Student: The target is a GGDEF domain-containing protein.

Target sequence: MSQQPVRISRQHWQALLAELEDARRQRHLVTYRALIERLKLPSPAMQILTAALEHLAALDAHADRPLRSALVISQGASRLPRPGFFECASRLGRFIGASDGFAAASWHAGEVARVFEFEYPEVP

Starting minibinder: MIVRVPVDGEIYEFELSDELAKLIRRAGNKAQKLYRLYIEAEKRGDKEAMKIIKIVGSVFAQVLLQ

Predicted structure:
Amino acid sequence: MSQQPVRISRQHWQALLAELEDARRQRHLVTYRALIERLKLPSPAMQILTAALEHLAALDAHADRPLRSALVISQGASRLPRPGFFECASRLGRFIGASDGFAAASWHAGEVARVFEFEYPEVP
Amino acid sequence: MIVRVPVDGEIYEFELSDELAKLIRRAGNKAQKLYRLYIEAEKRGDKEAMKIIKIVGSVFAQVLLQ
Repeated sequence: MSQQPVRISRQHWQALLAELEDARRQRHLVTYRALIERLKLPSPAMQILTAALEHLAALDAHADRPLRSALVISQGASRLPRPGFFECASRLGRFIGASDGFAAASWHAGEVARVFEFEYPEVP
Repeated sequence: MIVRVPVDGEIYEFELSDELAKLIRRAGNKAQKLYRLYIEAEKRGDKEAMKIIKIVGSVFAQVLLQ
């Protein structure tokens, strides 16, 4: 059902937040694939994950916090988030530039550093 | 620590003291200023500034993501 809304369950949402908080505290980046596997997201797992990460980015931006979704990167050599992350950050007024050049890499490294140093609300 | 950064087809290598690496990490919440400086240099077509910022910013990015 390609028209069905892509929504993360409350249980998976809470687990996602917990995984990101663990990564934040350990100063680790995590891949989209690792999250899909560890959270056991159902099909279509990538769409569910990216939609949840965009929602989280909007929540963080609204609360004037660094974007926790910056902790999630592609498996490739660039070790950058997927282009959709940068498109989302641009819509939120947080990023300008191409998703695959120095601007993206520089901005992303700075955002990750901000995430590592920020104290987020506790997730029950 | 040794930092190697490729910029415009060249590789730049820097030996950073532990003290300097620590300072860079403490400045992490300000690291996006280098990104903004790059965007401004790009807007004015200042290729020399763009290259310098790429070198410095790549060093910062590598230190921050370790």

The structures and binding outcomes here are all computed predictions, not measurements.

Does Y35S in the binder improve complementarity with the target?

Tutor: Yes, predicted binding improves greatly. On binder helix 2, Tyr35 lies against the target's Phe95, Ala103, Ser106 and Trp107 and hydrogen-bonds to the Ile96 backbone. Ser35 gives up Phe95 and Ile96, keeps the rest and bonds to the Ala103 backbone. Binder Asn29 and Ile39 now meet target Arg114 and Ala103 respectively, and the binder's Ala31 backbone bonds to target Ser106. The small hydroxyl side chain probably lets the helix settle closer. This variant becomes the parent sequence for the next trial.

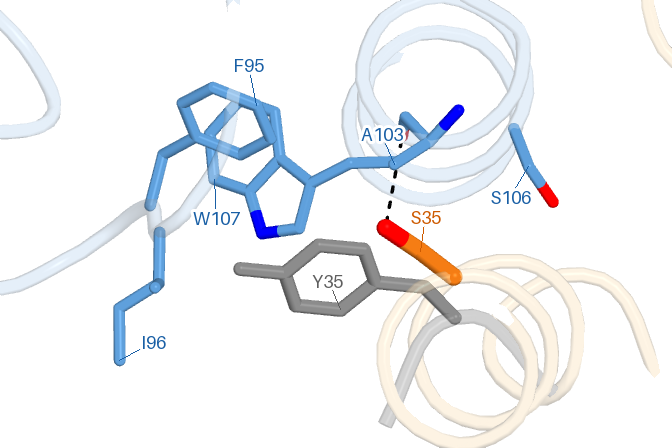
Y35S beside target Phe95, Ile96, Ala103, Ser106 and Trp107, with the old side chain gray, the new one orange and target residues blue. In every panel, a dashed line is a polar contact in that particular model; some don't hold up in repeat predictions, and the text doesn't count them.

Student: Does the binder bind better with S35N?

Tutor: No, it is predicted to be far worse. Ser35 nestles against target Ala103, Ser106 and Trp107, whereas the asparagine variant cannot be placed reliably. Size alone is no explanation, since the larger tyrosine does dock; perhaps the amide suits this spot poorly.

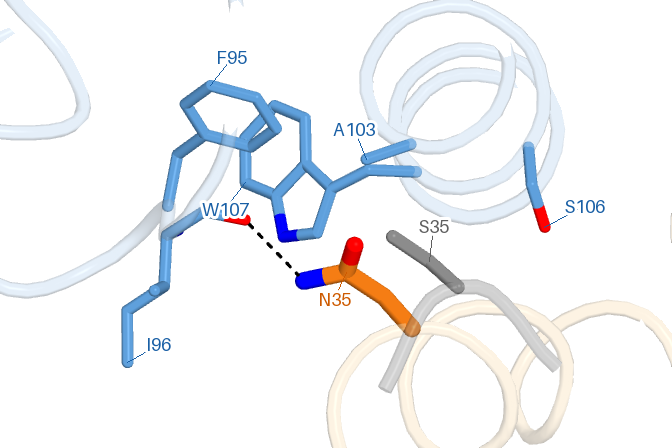
S35N with target Phe95, Ile96, Ala103, Ser106 and Trp107.

Student: How's binding affected by I53M?

Tutor: Negatively, in the prediction. Ile53, on binder helix 3, rests against target Phe102, which methionine only grazes. A branched, less flexible side chain may support that ring better.

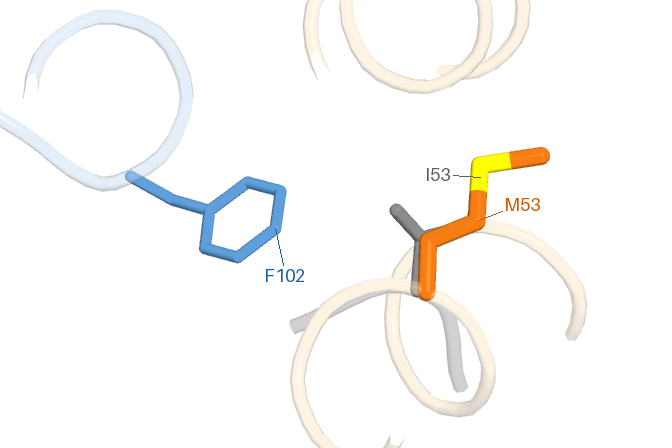
I53M beside target Phe102.

Student: Does L65Y improve the fit at the interface?

Tutor: No, modelled binding worsens sharply. Leu65 on binder helix 3 contacts target Ala109 and Val112. Tyrosine keeps both and reaches target Leu29, while binder Leu64 gains target Phe116. These added contacts don't explain the loss, though a bulky, polar-tipped ring may suit this aliphatic patch poorly.

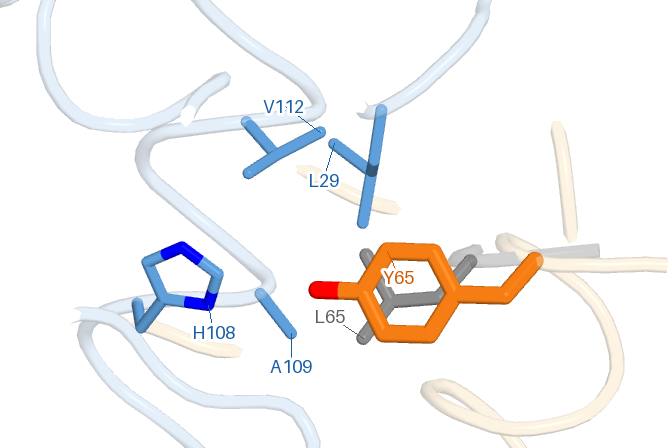
L65Y with target Leu29, His108, Ala109 and Val112.

Student: Is the target bound better with L64F, next door?

Tutor: No, much worse by prediction. Leucine covers target Ala109 and Ala113. Phenylalanine keeps Ala113 but trades Ala109 for Val112 and Phe116, and binder Asn29 loses target Arg114. The ring may nudge the binder out of position.

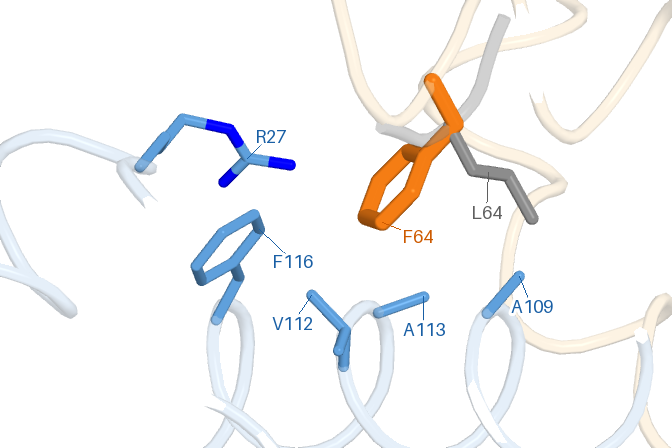
L64F among target Arg27, Ala109, Val112, Ala113 and Phe116.

Student: How do I53V and L65R together affect binding?

Tutor: The predicted effect is strongly negative. Binder Val53 still meets target Phe102, but Arg65 finds no lasting partner in place of target Ala109 and Val112. Putting a charge at that nonpolar patch is a plausible cause, though neither swap is tested alone.

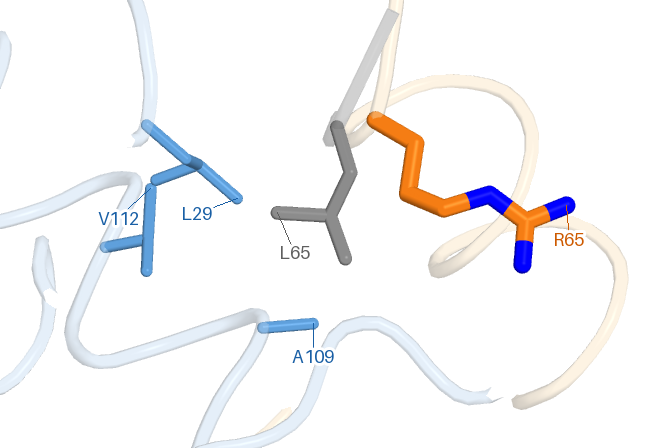
L65R with target Leu29, Ala109 and Val112.

Student: Do Q32E and S58T improve complementarity?

Tutor: No, computed binding falls steeply. Gln32 on binder helix 2 lies against target Trp107 and Gly110, hydrogen-bonding to the Trp107 backbone and to Glu111. Ser58 on binder helix 3 just brushes target Phe102. The variant has no dependable docked arrangement. Glutamate lacks the amide's hydrogen-bond donor and might repel Glu111, but S58T could contribute too.

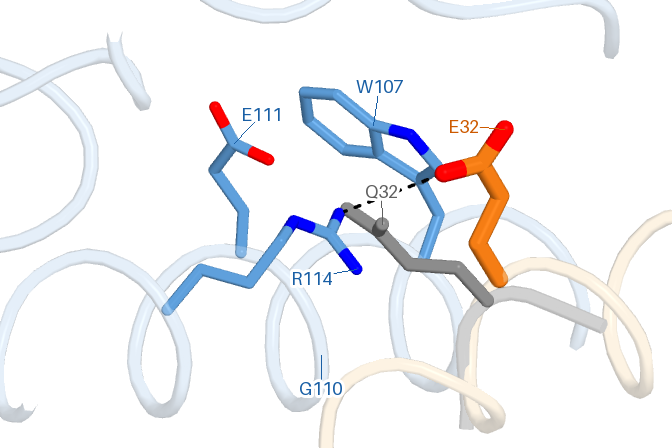
Q32E with target Trp107, Gly110, Glu111 and Arg114.

Student: Does the binder do better with R36Y and K54W?

Tutor: No, it is expected to bind far worse. On binder helix 2, Tyr36 reaches target Trp107, where arginine has no consistent contact. On helix 3, Trp54 leans on target Phe102 as lysine does. However, binder Gln32 loses its bond to the Trp107 backbone, suggesting that one or both new rings disturb the fit.

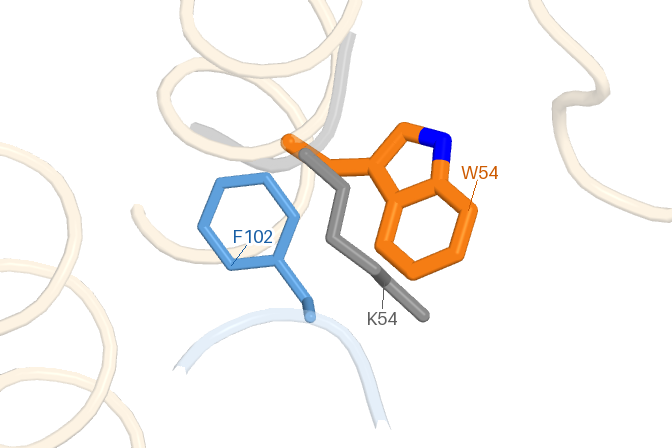
K54W beside target Phe102.

Student: What happens to binding with K54N and G57W?

Tutor: It suffers badly in the prediction. In the parent sequence, Lys54 rests on target Phe102 and Gly57 skims it, but the variant's placement is uncertain. Asparagine offers less hydrocarbon surface than lysine, and tryptophan may crowd the ring; either could matter.

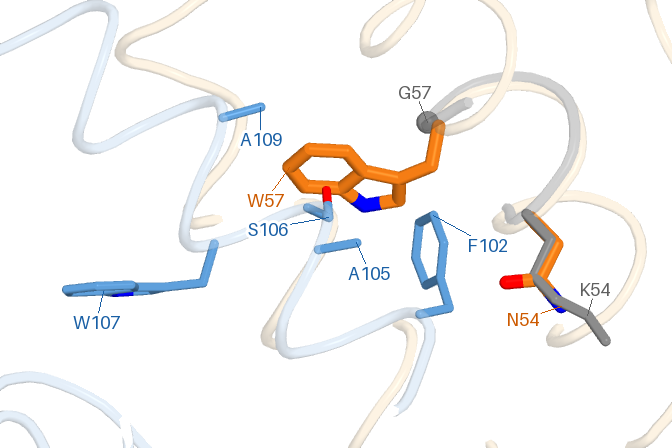
K54N and G57W overlaid on the parent's pose, with target Phe102, Ala105, Ser106, Trp107 and Ala109.

Student: Does Q32L make the surfaces more complementary?

Tutor: No, predicted binding is far weaker, and no trustworthy complex emerges. Leucine is roughly glutamine's size but cannot make its hydrogen bonds to target Glu111 and the Trp107 backbone. Together with the Q32E trial, this suggests a need for the neutral amide.

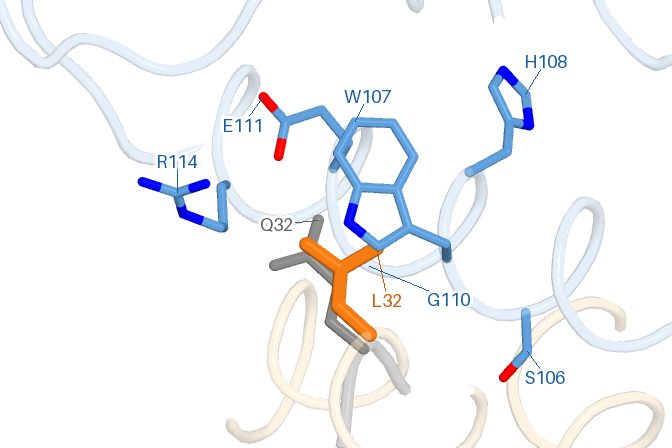
Q32L overlaid on the parent's pose, with target Ser106, Trp107, His108, Gly110, Glu111 and Arg114.

Student: Does the binder bind better with A61I?

Tutor: Yes, better, as modelled. Ala61 on binder helix 3 hardly reaches target Ala109, while isoleucine fits against Phe102, Ala105, Ser106 and Ala109. It appears to fill spare room along the target helix with nonpolar surface. A61I joins the parent sequence.

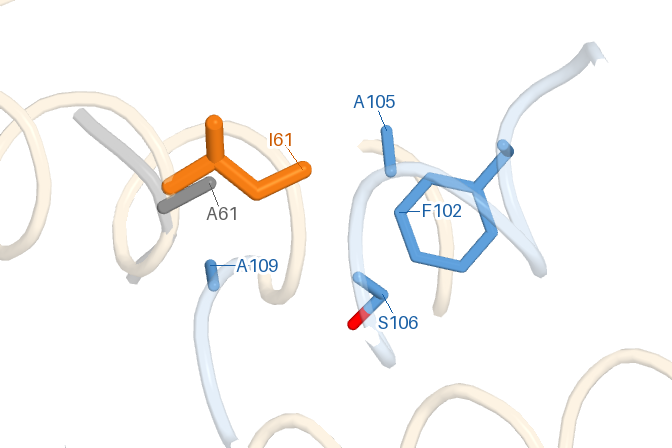
A61I with target Phe102, Ala105, Ser106 and Ala109.

Student: How's binding affected by G28S?

Tutor: Negatively, the prediction says. Gly28 on binder helix 2 lightly touches target Gly110 and Ala113. Serine also brushes target Arg114, but binder Asn29 loses its contact with that arginine, and binder Ser35 loses target Ser106. Even a small side chain may hold the helices apart here.

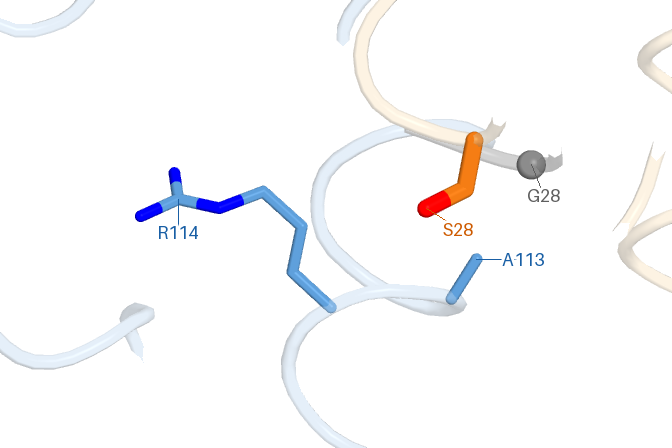
G28S near target Ala113 and Arg114.

Student: Does R26K improve the interface?

Tutor: No, predicted binding is essentially unchanged. Neither arginine nor lysine at this position on binder helix 1 holds a steady target contact in this comparison, and the charge is preserved. Arg26 stays.

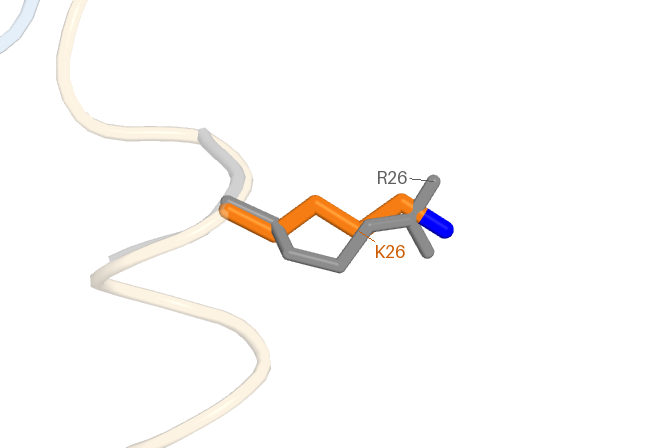
R26K, with no target residue close enough to draw.

Student: Is binding better with N29E and L64I?

Tutor: Yes, it is predicted to be better. On binder helix 2, Glu29 touches target Arg114 more lightly than asparagine does, but binder Gln32 gains a hydrogen bond to that arginine. Binder Ile64 retains leucine's contacts with target Ala109 and Ala113. The negative charge may help position Arg114, or isoleucine may fit more snugly; the trial cannot separate them. Both swaps enter the parent sequence.

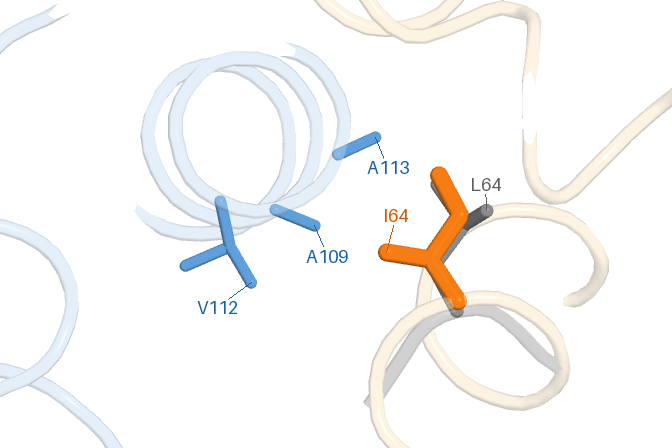
L64I with target Ala109, Val112 and Ala113.

Student: How does G28P affect binding?

Tutor: Computed binding declines. Proline presses on target Gly110, Ala113 and Arg114, which glycine only skims, so lost contact isn't the explanation. As with serine, there may be too little room, and proline could also strain the binder's helix.

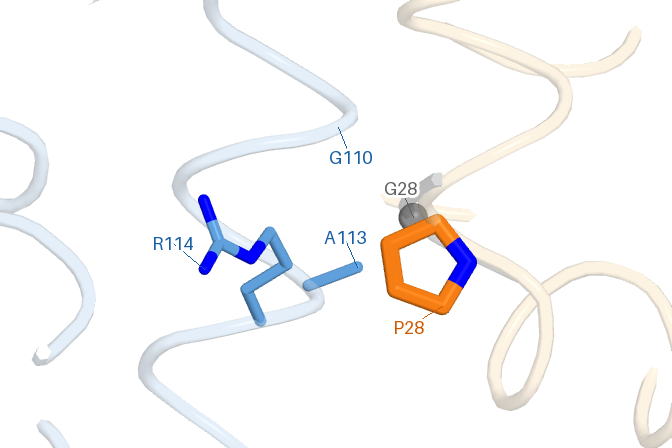
G28P with target Gly110, Ala113 and Arg114.

Student: Do A31H and Y38M improve complementarity?

Tutor: No, predicted binding worsens greatly. Both sit on binder helix 2. His31 keeps alanine's backbone bond to target Ser106 and adds packing and hydrogen bonds there. Met38 keeps tyrosine's contact with target Phe102 and adds Ala103. Yet binder Ile53 loses Phe102. Crowding at Ser106 or poorer packing around that ring might outweigh the gains, but neither swap is isolated.

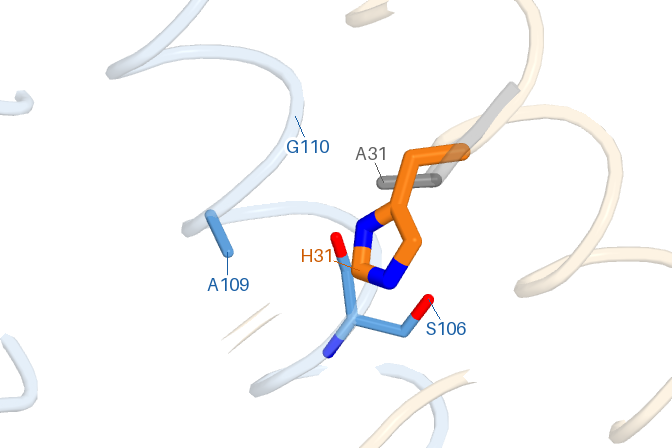
A31H with target Ser106, Ala109 and Gly110.

Student: Which design ranks best overall?

Tutor: The one carrying N29E, Y35S, A61I and L64I, which has a confidently modelled interface and is predicted to bind far better than the start.

Its sequence: MIVRVPVDGEIYEFELSDELAKLIRRAGEKAQKLSRLYIEAEKRGDKEAMKIIKIVGSVFIQVILQ

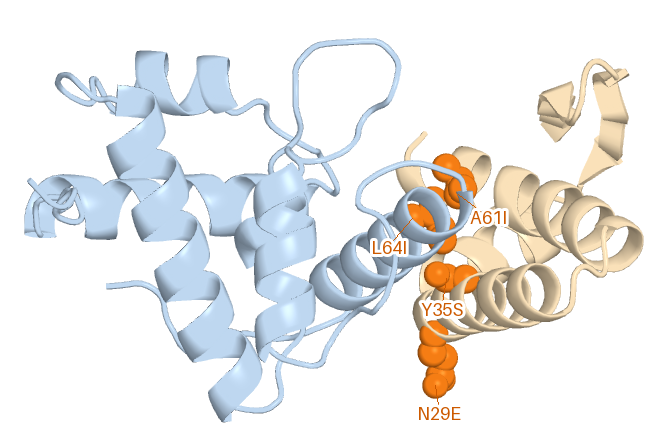
The whole final complex, with the target pale blue, the binder pale orange and side chains that differ from the start as orange spheres.

Student: What does this target want from a binder?

Tutor: The predictions favor two binder helices lying close along the target helix that carries Phe102 through Arg114.

On binder helix 2, they favor small residues at Gly28, Ala31 and Ser35, with the Ala31 backbone bonding to target Ser106 and Ser35 to the target's Ala103 backbone. Binder Gln32 supplies a neutral amide for target Glu111, Arg114 and the Trp107 backbone.

Elsewhere they favor nonpolar packing. Binder Tyr38, Ile53, Lys54 and Ile61 surround target Phe102, while the binder's branched aliphatic Ile61, Ile64 and Leu65 cover target Ala105, Ala109, Val112 and Ala113. Binder Glu29 and Ile64 are supported only as a pair.

On the binder, the predictions argue against replacing Gln32 or Gly28, tyrosine or asparagine at 35, methionine at 53, and aromatic rings at 64 or 65. Paired swaps also cast doubt on a charge at 65 and rings at 31, 36, 54 or 57. Extra bulk is favored where there seems to be room, as at 61, but added contacts alone do not ensure better predicted binding.